# Antibody replacements at an interface with YdfQ

The target is the thioredoxin-like protein YdfQ from Bacillales: MKKVHELTTIKMTEEFLQNHALSFLFVSRPDCSVCHAVLPKLRELLDKYPQIHLGHIDASKVEEVAEKFLIFTVPIMLLMIEGKEYIREDRFVRFDQLEEKLDQIYEMYTE

The starting antibody Fv is: VH: QVQLVQSGAEVKKPGASVKVSCKAFGYNFNTLMIHWVRQAPGQGLEWVGWITFRYGKTNYAQKFQGRVTMTRDTSISTAYMELSRLRSDDTAVYYCARLKPLYGLYDIWGQGTMVTVSS VL: DIQMTQSPSSVSASVGDRVTIACRASESIGDVLNWYQQRPGKAPQLLIYAADTLESGVPSRFSGSGSGTDFTLTINSLQPEDFATYYCQQQLGPYATFGGGTKLEIK

This is the structural model for those sequences.
């Protein structure tokens, strides 16, 4: 299963994006049952991509991320490349479509 | 608890502009996203747009593009909505409301500002 | 943009009646649907969020249901303070939309 980096402050989040060229952010809150259902599936998918680093943000504790990433509801899944947003998925994520997007981007970036 | 207090009623002529203020009290400043919603007399609620406090990002309903400007002054915890080239059908109560982070809902509303546009 | 259609636009009812109000989204919004009550001359107040969850302090005679595109608000045993206008609302993404409202009047 893909390692999950717990990002507990906005500063940690910014440092995570600076330290990892390919960063995937999973934004949740504790009372979100959809978030709990999605995260295991996301971790399984991201195992395909060794250079993508997965960060988890409890946005109830890191409230700045809602404004920073324009998040209106959770879950939100963001692929960040060198600090810029390239993929955004919400609770209606289709993992087959997300995999297709990730395959295209990962090949272009890592090769 | 967060409270939102709005500026007082305005009477304007067609073609003028109005600037409504919305001051936040008892708040965590870095989490405020302020939405503006209007209601013409006897009509339903109509979303105008939003502004974020920390980063100043905005988004406007298509109907208001080019006529509305939302700003904020972080030093006094105040959001503003300015509507230009006023028409009689802009007569409405204008509300500011806080979007509750991550829930997509408005849990705190200002008291409303009546803007009357008449010749 | 996601359009929200409310029905009926108005309803007349008596104290003690049961009333059901419908809201339809033009595309699926999951359970991301909120209900507001607006009394005359007042700002709207949140009643129900996430389709079926009562906001703190809301009487249990209010209930919500639905998911996807079709949602209902039910008021069991109407009280005098329930005569107001009710709105559904969504903000799944960067654009908010409200239903047209349902005015609940005393018969």
């Amino acid at each position: 299963m893909k390692k999950v980096h717990e990002l507990t402050t906005i500063k940690m989040t910014e440092e995570f994006l600076q330290n990892h060229a390919l960063s995937f952010l999973f934004v949740s809150r504790p009372d979100c049952s959809v978030c709990h259902a999605v995260l295991p599936k996301l971790r399984e998918l991201l195992d395909k991509y060794p250079q993508i680093h997965l960060g988890h943000i409890d946005a109830s504790k890191v409230e700045e991320v809602a404004e920073k990433f324009l998040i209106f509801t959770v879950p939100i899944m963001l692929l960040m490349i060198e600090g810029k947003e390239y993929i955004r998925e919400d609770r209606f994520v289709r993992f087959d479509q997300l995999e297709e997007k990730l395959d295209q981007i990962y090949e272009m970036y890592t090769e | 608890q967060v409270q939102l207090v709005q500026s007082g009623a305005e009477v304007k002529k067609p073609g003028a502009s109005v600037k409504v203020s919305c001051k936040a009290f008892g708040y965590n400043f870095n989490t405020l996203m302020i939405h503006w919603v209007r209601q013409a007399p006897g009509q339903g609620l109509e979303w105008v747009g939003w502004i974020t406090f920390r980063y100043g990002k905005t988004n406007y309903a298509q109907k208001f593009q080019g006529r509305v400007t939302m700003t904020r002054d972080t030093s006094i915890s105040t959001a503003y909505m300015e509507l230009s080239r006023l028409r009689s059908d802009d007569t409405a109560v204008y509300y500011c409301a806080r979007l509750k982070p991550l829930y997509g809902l408005y849990d705190i509303w200002g008291q409303g500002t009546m803007v009357t546009v008449s010749s | 943009d996601i359009q929200m259609t409310q029905s009926p636009s108005s309803v007349s009812a008596s104290v003690g009646d049961r009333v059901t109000i419908a809201c339809r989204a033009s595309e699926s919004i999951g359970d991301v649907l909120n209900w507001y009550q607006q009394r005359p001359g007042k700002a709207p107040q949140l009643l129900i969020y996430a389709a079926d969850t009562l906001e703190s302090g809301v009487p249990s005679r209010f209930s919500g249901s639905g998911s996807g595109t079709d949602f209902t608000l039910t008021i069991n045993s109407l009280q005098p303070e329930d005569f107001a206008t009710y709105y559904c609302q969504q903000q799944l993404g960067p654009y908010a939309t409200f239903g047209g409202g349902t005015k609940l009047e005393i018969k």

Every structure and binding verdict here comes from calculation, not experiment. Numbering is sequential along each chain; antibody residues carry VH or VL, and unprefixed residues belong to the target.

The site combines a helix bearing Glu63, Glu67 and Lys68 with neighboring loops. Both antibody chains gather around Phe72, while CDR-H2 meets Glu67, CDR-H3 reaches Arg29, and VL covers Arg91 and Phe92. Each mutant is built on and compared with the template, the best design so far.

## 1. VH Thr52Arg + VH Leu102Ile

VH Thr52 hydrogen-bonds to Glu67, and VH Leu102 lies against Arg29, Ala59 and Val74. The mutant is a poorer predicted binder and is set aside. It has no reliable pose; arginine may be too long here despite its complementary charge, but either replacement could be responsible.

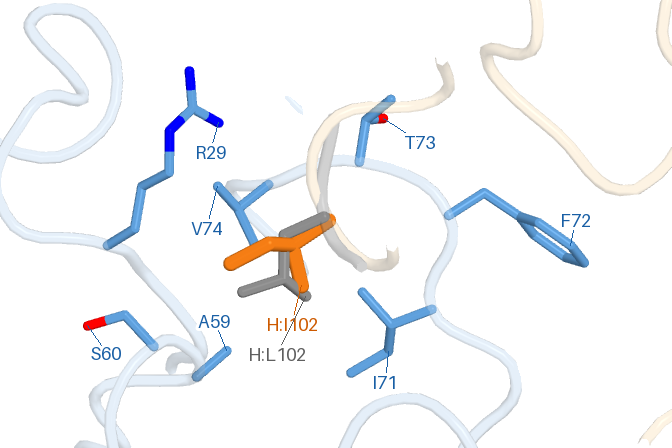
VH Leu102Ile near Arg29, Ala59 and Val74, with the old side chain gray, the new one orange and target residues blue. In every panel, a dashed line is a polar contact in that particular model; the text goes by what most predictions agree on, which may be fewer bonds.

## 2. VH Leu32His + VH Arg54Lys

VH Leu32 grazes Glu67, to which the backbone of VH Arg54 hydrogen-bonds. The modelled interaction gets stronger, and this mutant becomes the template.

The histidine brushes Glu63, and the lysine keeps the backbone bond. VH Met33 gains contact with Leu70 and VH Pro101 with Ala66, while hydrogen bonds from VH Thr52 to Glu67 and VH Tyr103 to Arg29 disappear. Better packing may outweigh those losses, though neither replacement can be credited alone.

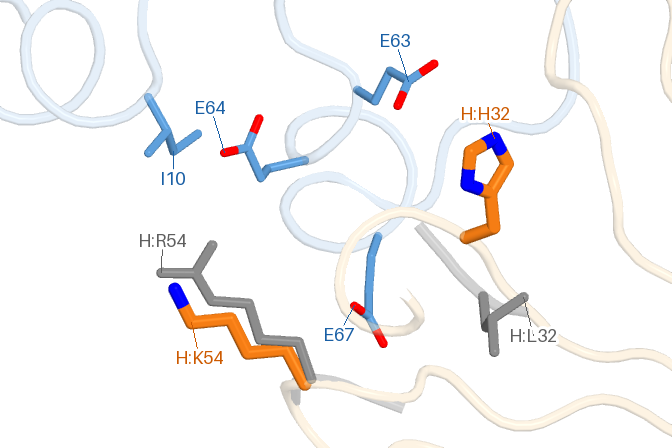
VH Leu32His + VH Arg54Lys beside Glu63, Glu64 and Glu67.

## 3. VH Pro101Ser

This CDR-H3 proline rests against Ala66, Ile71 and Phe72. Predicted binding is essentially unchanged, so the template stands. Serine only skims Ala66, suggesting that the ring's packing is dispensable here.

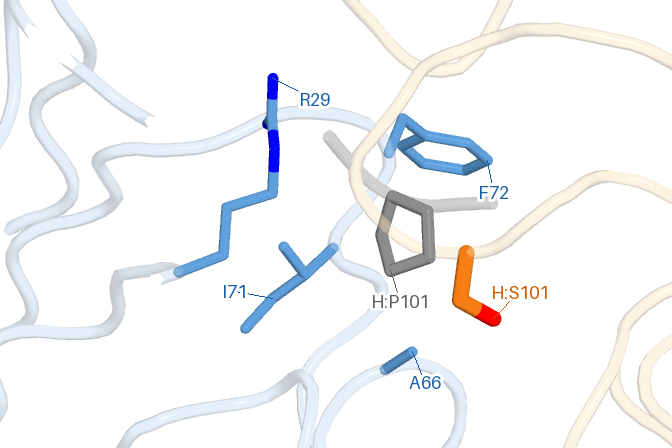
VH Pro101Ser near Ala66, Ile71 and Phe72.

## 4. VH Trp50Pro + VH Tyr55Asp + VH Tyr103His + VL Gly30Thr

VH Trp50 covers Leu70 and Phe72, VH Tyr55 lies along Glu67 and Lys68, VH Tyr103 meets Arg91, and VL Gly30 grazes Phe92. The calculation strongly disfavors the combination, which is dropped. No dependable pose emerges. Losing the tryptophan's broad surface and putting an acid near Glu67 are both plausible causes.

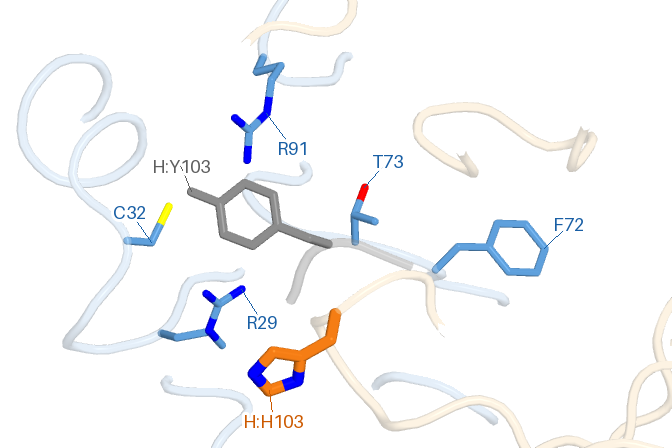
VH Tyr103His with Arg29, Phe72 and Arg91.

## 5. VH Thr52His

The small CDR-H2 threonine sits against Glu67. With histidine, the antibody is far less likely to bind, by the model, and threonine stays. This replacement alone leaves the docking uncertain, probably because the ring needs more room than the helix allows.

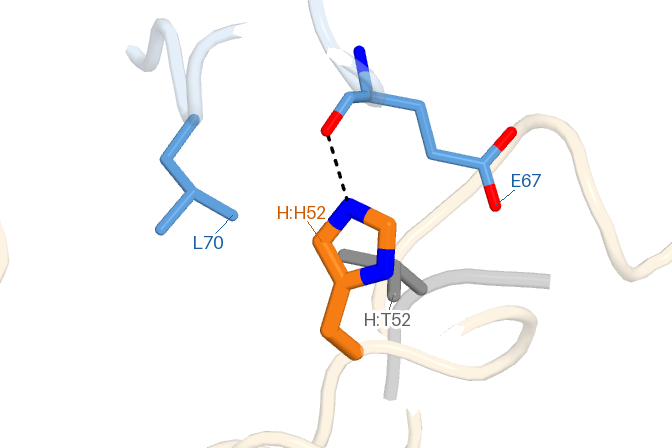
VH Thr52His beside Glu67 and Leu70.

## 6. VH Phe53Tyr + VL Leu92Ile

VH Phe53 hydrogen-bonds to Glu67 through its backbone, and VL Leu92 in CDR-L3 leans on Phe92. The modelled interaction gets weaker, so neither replacement is kept. Both contacts survive, the tyrosine adds packing against Glu67, and VH Thr52 regains its hydrogen bond. The contacts do not explain the decline.

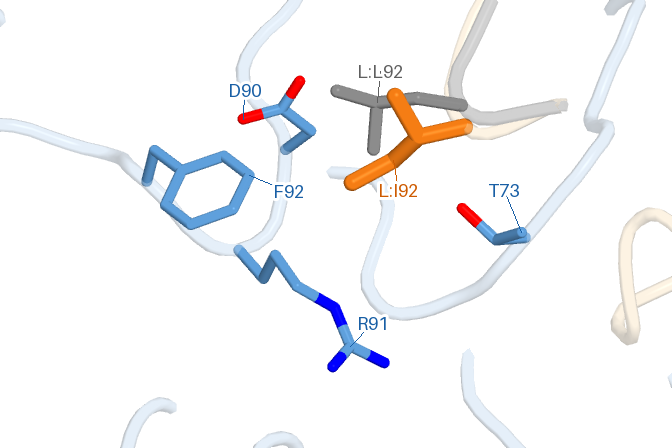
VL Leu92Ile near Asp90, Arg91 and Phe92.

## 7. VH Phe53Tyr + VH Leu102Asp

VH Phe53 has its backbone bond to Glu67, while VH Leu102 touches Arg29 and pairs backbones with Val74. The pair is predicted to diminish binding and is discarded.

The tyrosine retains the backbone bond. Aspartate forms a salt bridge with Arg29 but also approaches the target's Asp31. Repulsion and the cost of desolvating a charge may outweigh the bridge, though the tyrosine could contribute too.

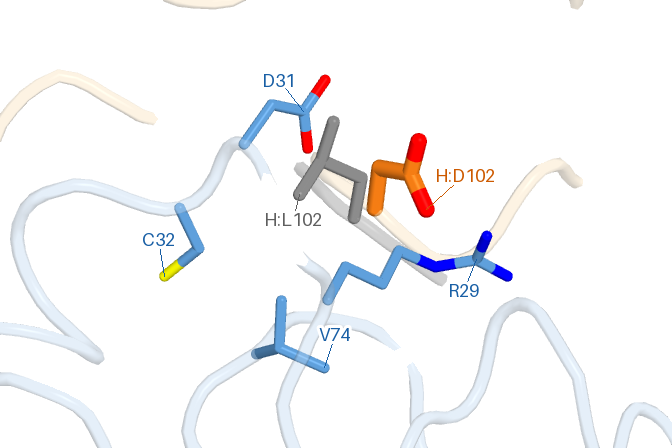
VH Leu102Asp with the target's Arg29, Asp31 and Val74.

## 8. VH His32Leu + VH His35Ile + VH Gly104Arg + VL Tyr49Met

VH His32 and VH His35 lightly touch Glu63 and Phe72, respectively. VH Gly104 shares a main-chain hydrogen bond with Phe72, and framework VL Tyr49 has no consistent contact. This mutant is a much poorer predicted binder, leaving the template unchanged. It cannot be placed reliably; one suspect is arginine, whose bulk could prevent the close backbone approach that glycine permits.

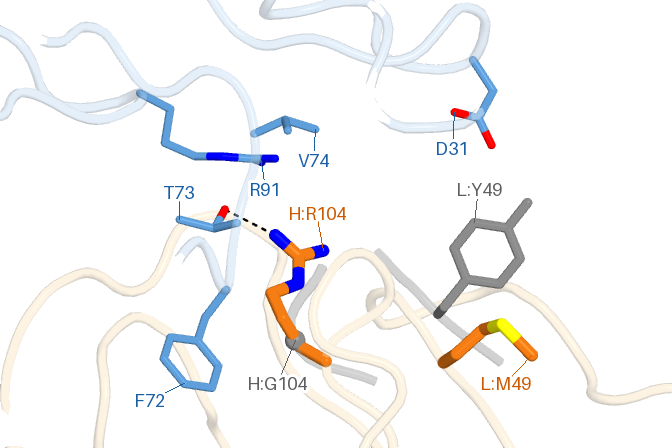
VH Gly104Arg + VL Tyr49Met near the target's Asp31, Phe72 and Arg91.

## 9. VH Thr31Asn + VH Phe53Arg + VH Lys54Arg + VH Tyr55Lys

VH Thr31 touches Glu63, the backbones of VH Phe53 and VH Lys54 bond to Glu67, and VH Tyr55 covers Glu67 and Lys68. The modelled interaction gets much weaker, and the set is dropped. Without a trustworthy pose the cause is uncertain, but added positive charge seems a poor substitute for shape, even beside glutamates.

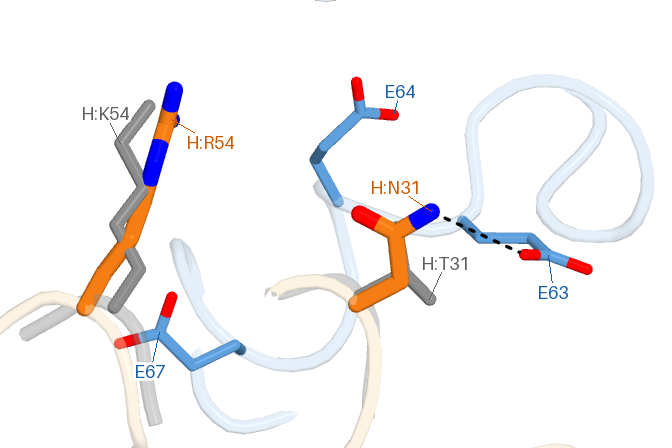
VH Thr31Asn + VH Lys54Arg beside Glu63, Glu64 and Glu67.

## 10. VH Thr31Ser

This CDR-H1 threonine rests on Glu63. The calculation finds little difference, and the template keeps threonine. Serine makes the same contact, so the methyl group appears unimportant.

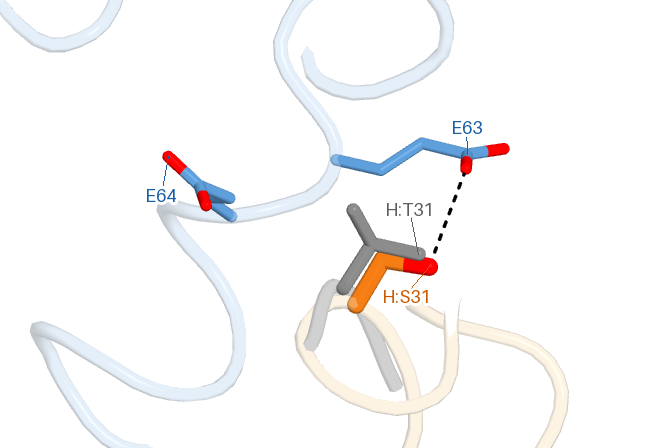
VH Thr31Ser near Glu63 and Glu64.

## 11. VH Phe53Pro

VH Phe53 engages Glu67 through a backbone hydrogen bond. Proline is favored by the calculation and enters the template. Lacking an amide hydrogen, it loses that bond and only brushes Glu67. The contacts do not account for the gain; proline may hold CDR-H2 in a suitable shape.

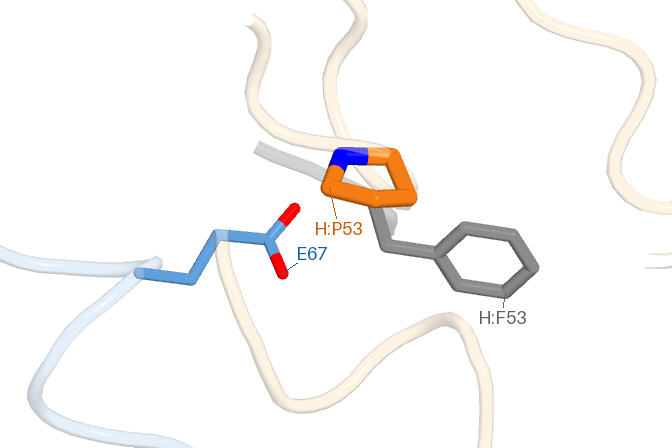
VH Phe53Pro beside Glu67.

## 12. VH Thr52Leu + VH Tyr55Phe + VH Leu102Gly + VL Leu92Tyr

VH Thr52 touches Glu67, VH Tyr55 spans Glu67 and Lys68, VH Leu102 leans on Arg29, and VL Leu92 meets Phe92. By the model, the mutant is far less likely to bind, and it goes no further.

VL Tyr92 adds a hydrogen bond to Asp90, and VH Leu52 still touches Glu67. However, VH Phe55 and VH Gly102 make only backbone bonds, and VH Met33 loses Leu70. Lost packing probably outweighs the new polar contacts.

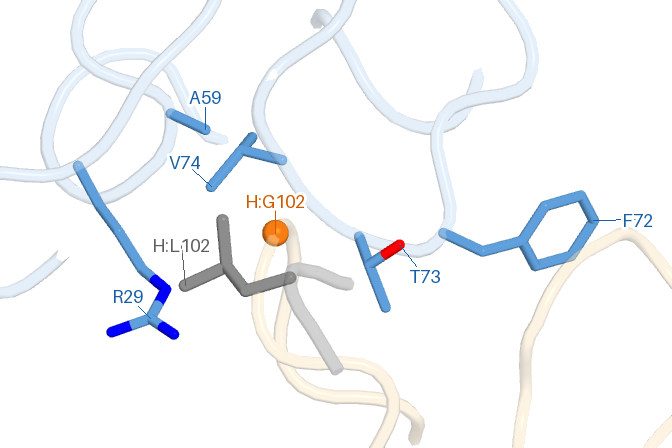
VH Leu102Gly with Arg29, Ala59 and Val74.

## 13. VH Met33Phe + VH Lys100Asn + VH Pro101Ser + VH Leu105Ala

VH Met33 in CDR-H1 touches Leu70 and Phe72. In CDR-H3, VH Pro101 meets Ala66, while VH Lys100 and VH Leu105 make no lasting contact. The combination is predicted to boost binding greatly and becomes the template.

VH Phe33 spreads across Ala66, Glu67, Leu70 and Phe72, and VH Ser101 hydrogen-bonds to the Ile71 backbone. VH Asn100 grazes Phe72, while VH Ala105 still has no steady partner. Glu67 gains backbone bonds from VH Thr31 and VH His32 and loses that from VH Tyr55. The phenyl ring plausibly fills this largely nonpolar patch better, but no mutant isolates it, and the serine was neutral alone in an earlier template.

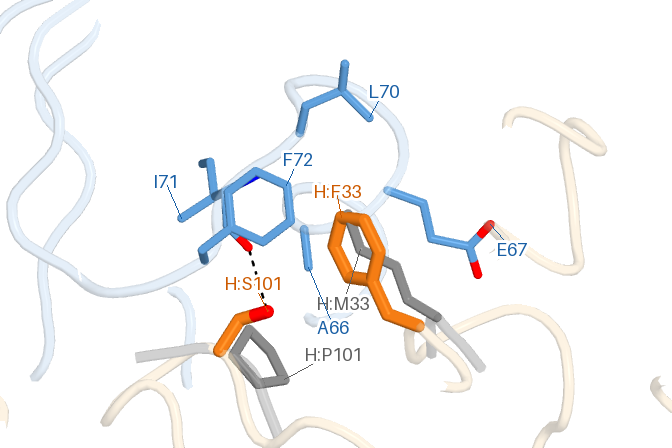
VH Met33Phe + VH Pro101Ser with Ala66, Glu67, Leu70, Ile71 and Phe72.

## 14. VH Phe33Tyr + VL Leu92Phe

VH Phe33 occupies the patch between Ala66 and Phe72, and VL Leu92 contacts Phe92. The result is a far poorer predicted binder, so the template holds.

The tyrosine hydrogen-bonds to the Ala66 and Ile71 backbones but loses Glu67, while VL Phe92 extends to Asp90 and Arg91. VH Thr31 loses its bond to Glu67, and VH Trp50 leaves Leu70. Accommodating the hydroxyl may displace these neighbors, although the larger VL side chain could also be at fault.

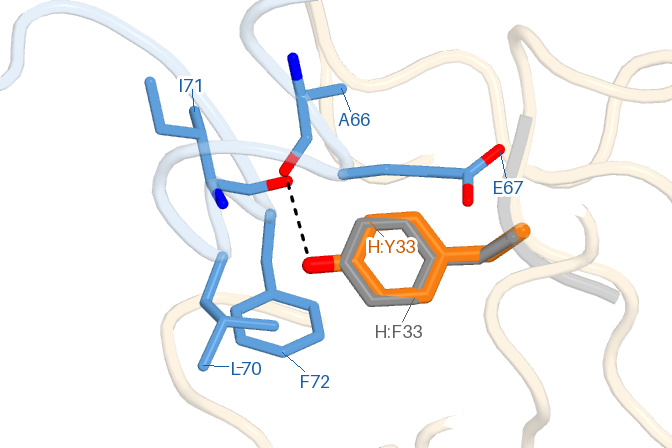
VH Phe33Tyr among Ala66, Glu67, Leu70, Ile71 and Phe72.

## 15. VL Ser28Arg

This CDR-L1 serine lies against Phe92. The modelled interaction stays about level, and serine is retained. Arginine touches the same ring without gaining a salt bridge, suggesting a tolerant position.

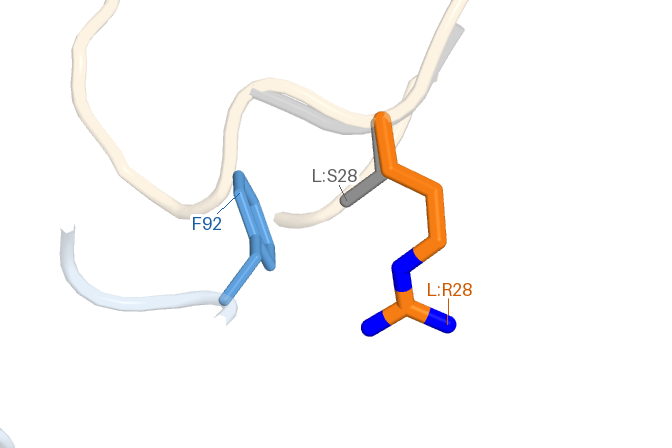
VL Ser28Arg beside Phe92.

## The final design

Mutant 13 is the best overall, a far better predicted binder than the start, with a confidently modelled interface. It carries Leu32His + Met33Phe + Phe53Pro + Arg54Lys + Lys100Asn + Pro101Ser + Leu105Ala, all in VH.

Its sequence is: VH: QVQLVQSGAEVKKPGASVKVSCKAFGYNFNTHFIHWVRQAPGQGLEWVGWITPKYGKTNYAQKFQGRVTMTRDTSISTAYMELSRLRSDDTAVYYCARLNSLYGAYDIWGQGTMVTVSS VL: DIQMTQSPSSVSASVGDRVTIACRASESIGDVLNWYQQRPGKAPQLLIYAADTLESGVPSRFSGSGSGTDFTLTINSLQPEDFATYYCQQQLGPYATFGGGTKLEIK

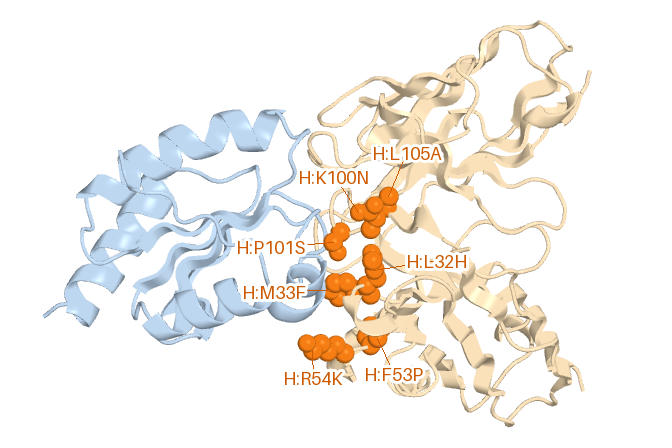
The final complex, with the target pale blue, the antibody pale orange and side chains that differ from the start as orange spheres.

## What YdfQ wants from a binder

The predictions favor a largely nonpolar enclosure for Phe72, built from VH Phe33, VH Trp50, VH Leu99, VL Gln91 and VL Pro94, with VH Gly104 allowing the backbones to meet. Glu67 suits backbone hydrogen bonds from CDR-H1 and CDR-H2, alongside a small VH Thr52, a rigid VH Pro53 and an aromatic VH Tyr55. On the flanks, favored designs keep VH Leu102 against Arg29 and VL Leu92 against Phe92, and the final model pairs VL Asp31 with Arg91.

The calculations argue against bulk at VH position 52. Less certainly, since these replacements came in groups, they disfavor tyrosine at VH position 33 or 53, arginine at VH position 104, and exchanging either flanking leucine. Extra hydrogen bonds or salt bridges do not by themselves ensure better predicted binding, especially when packing is lost.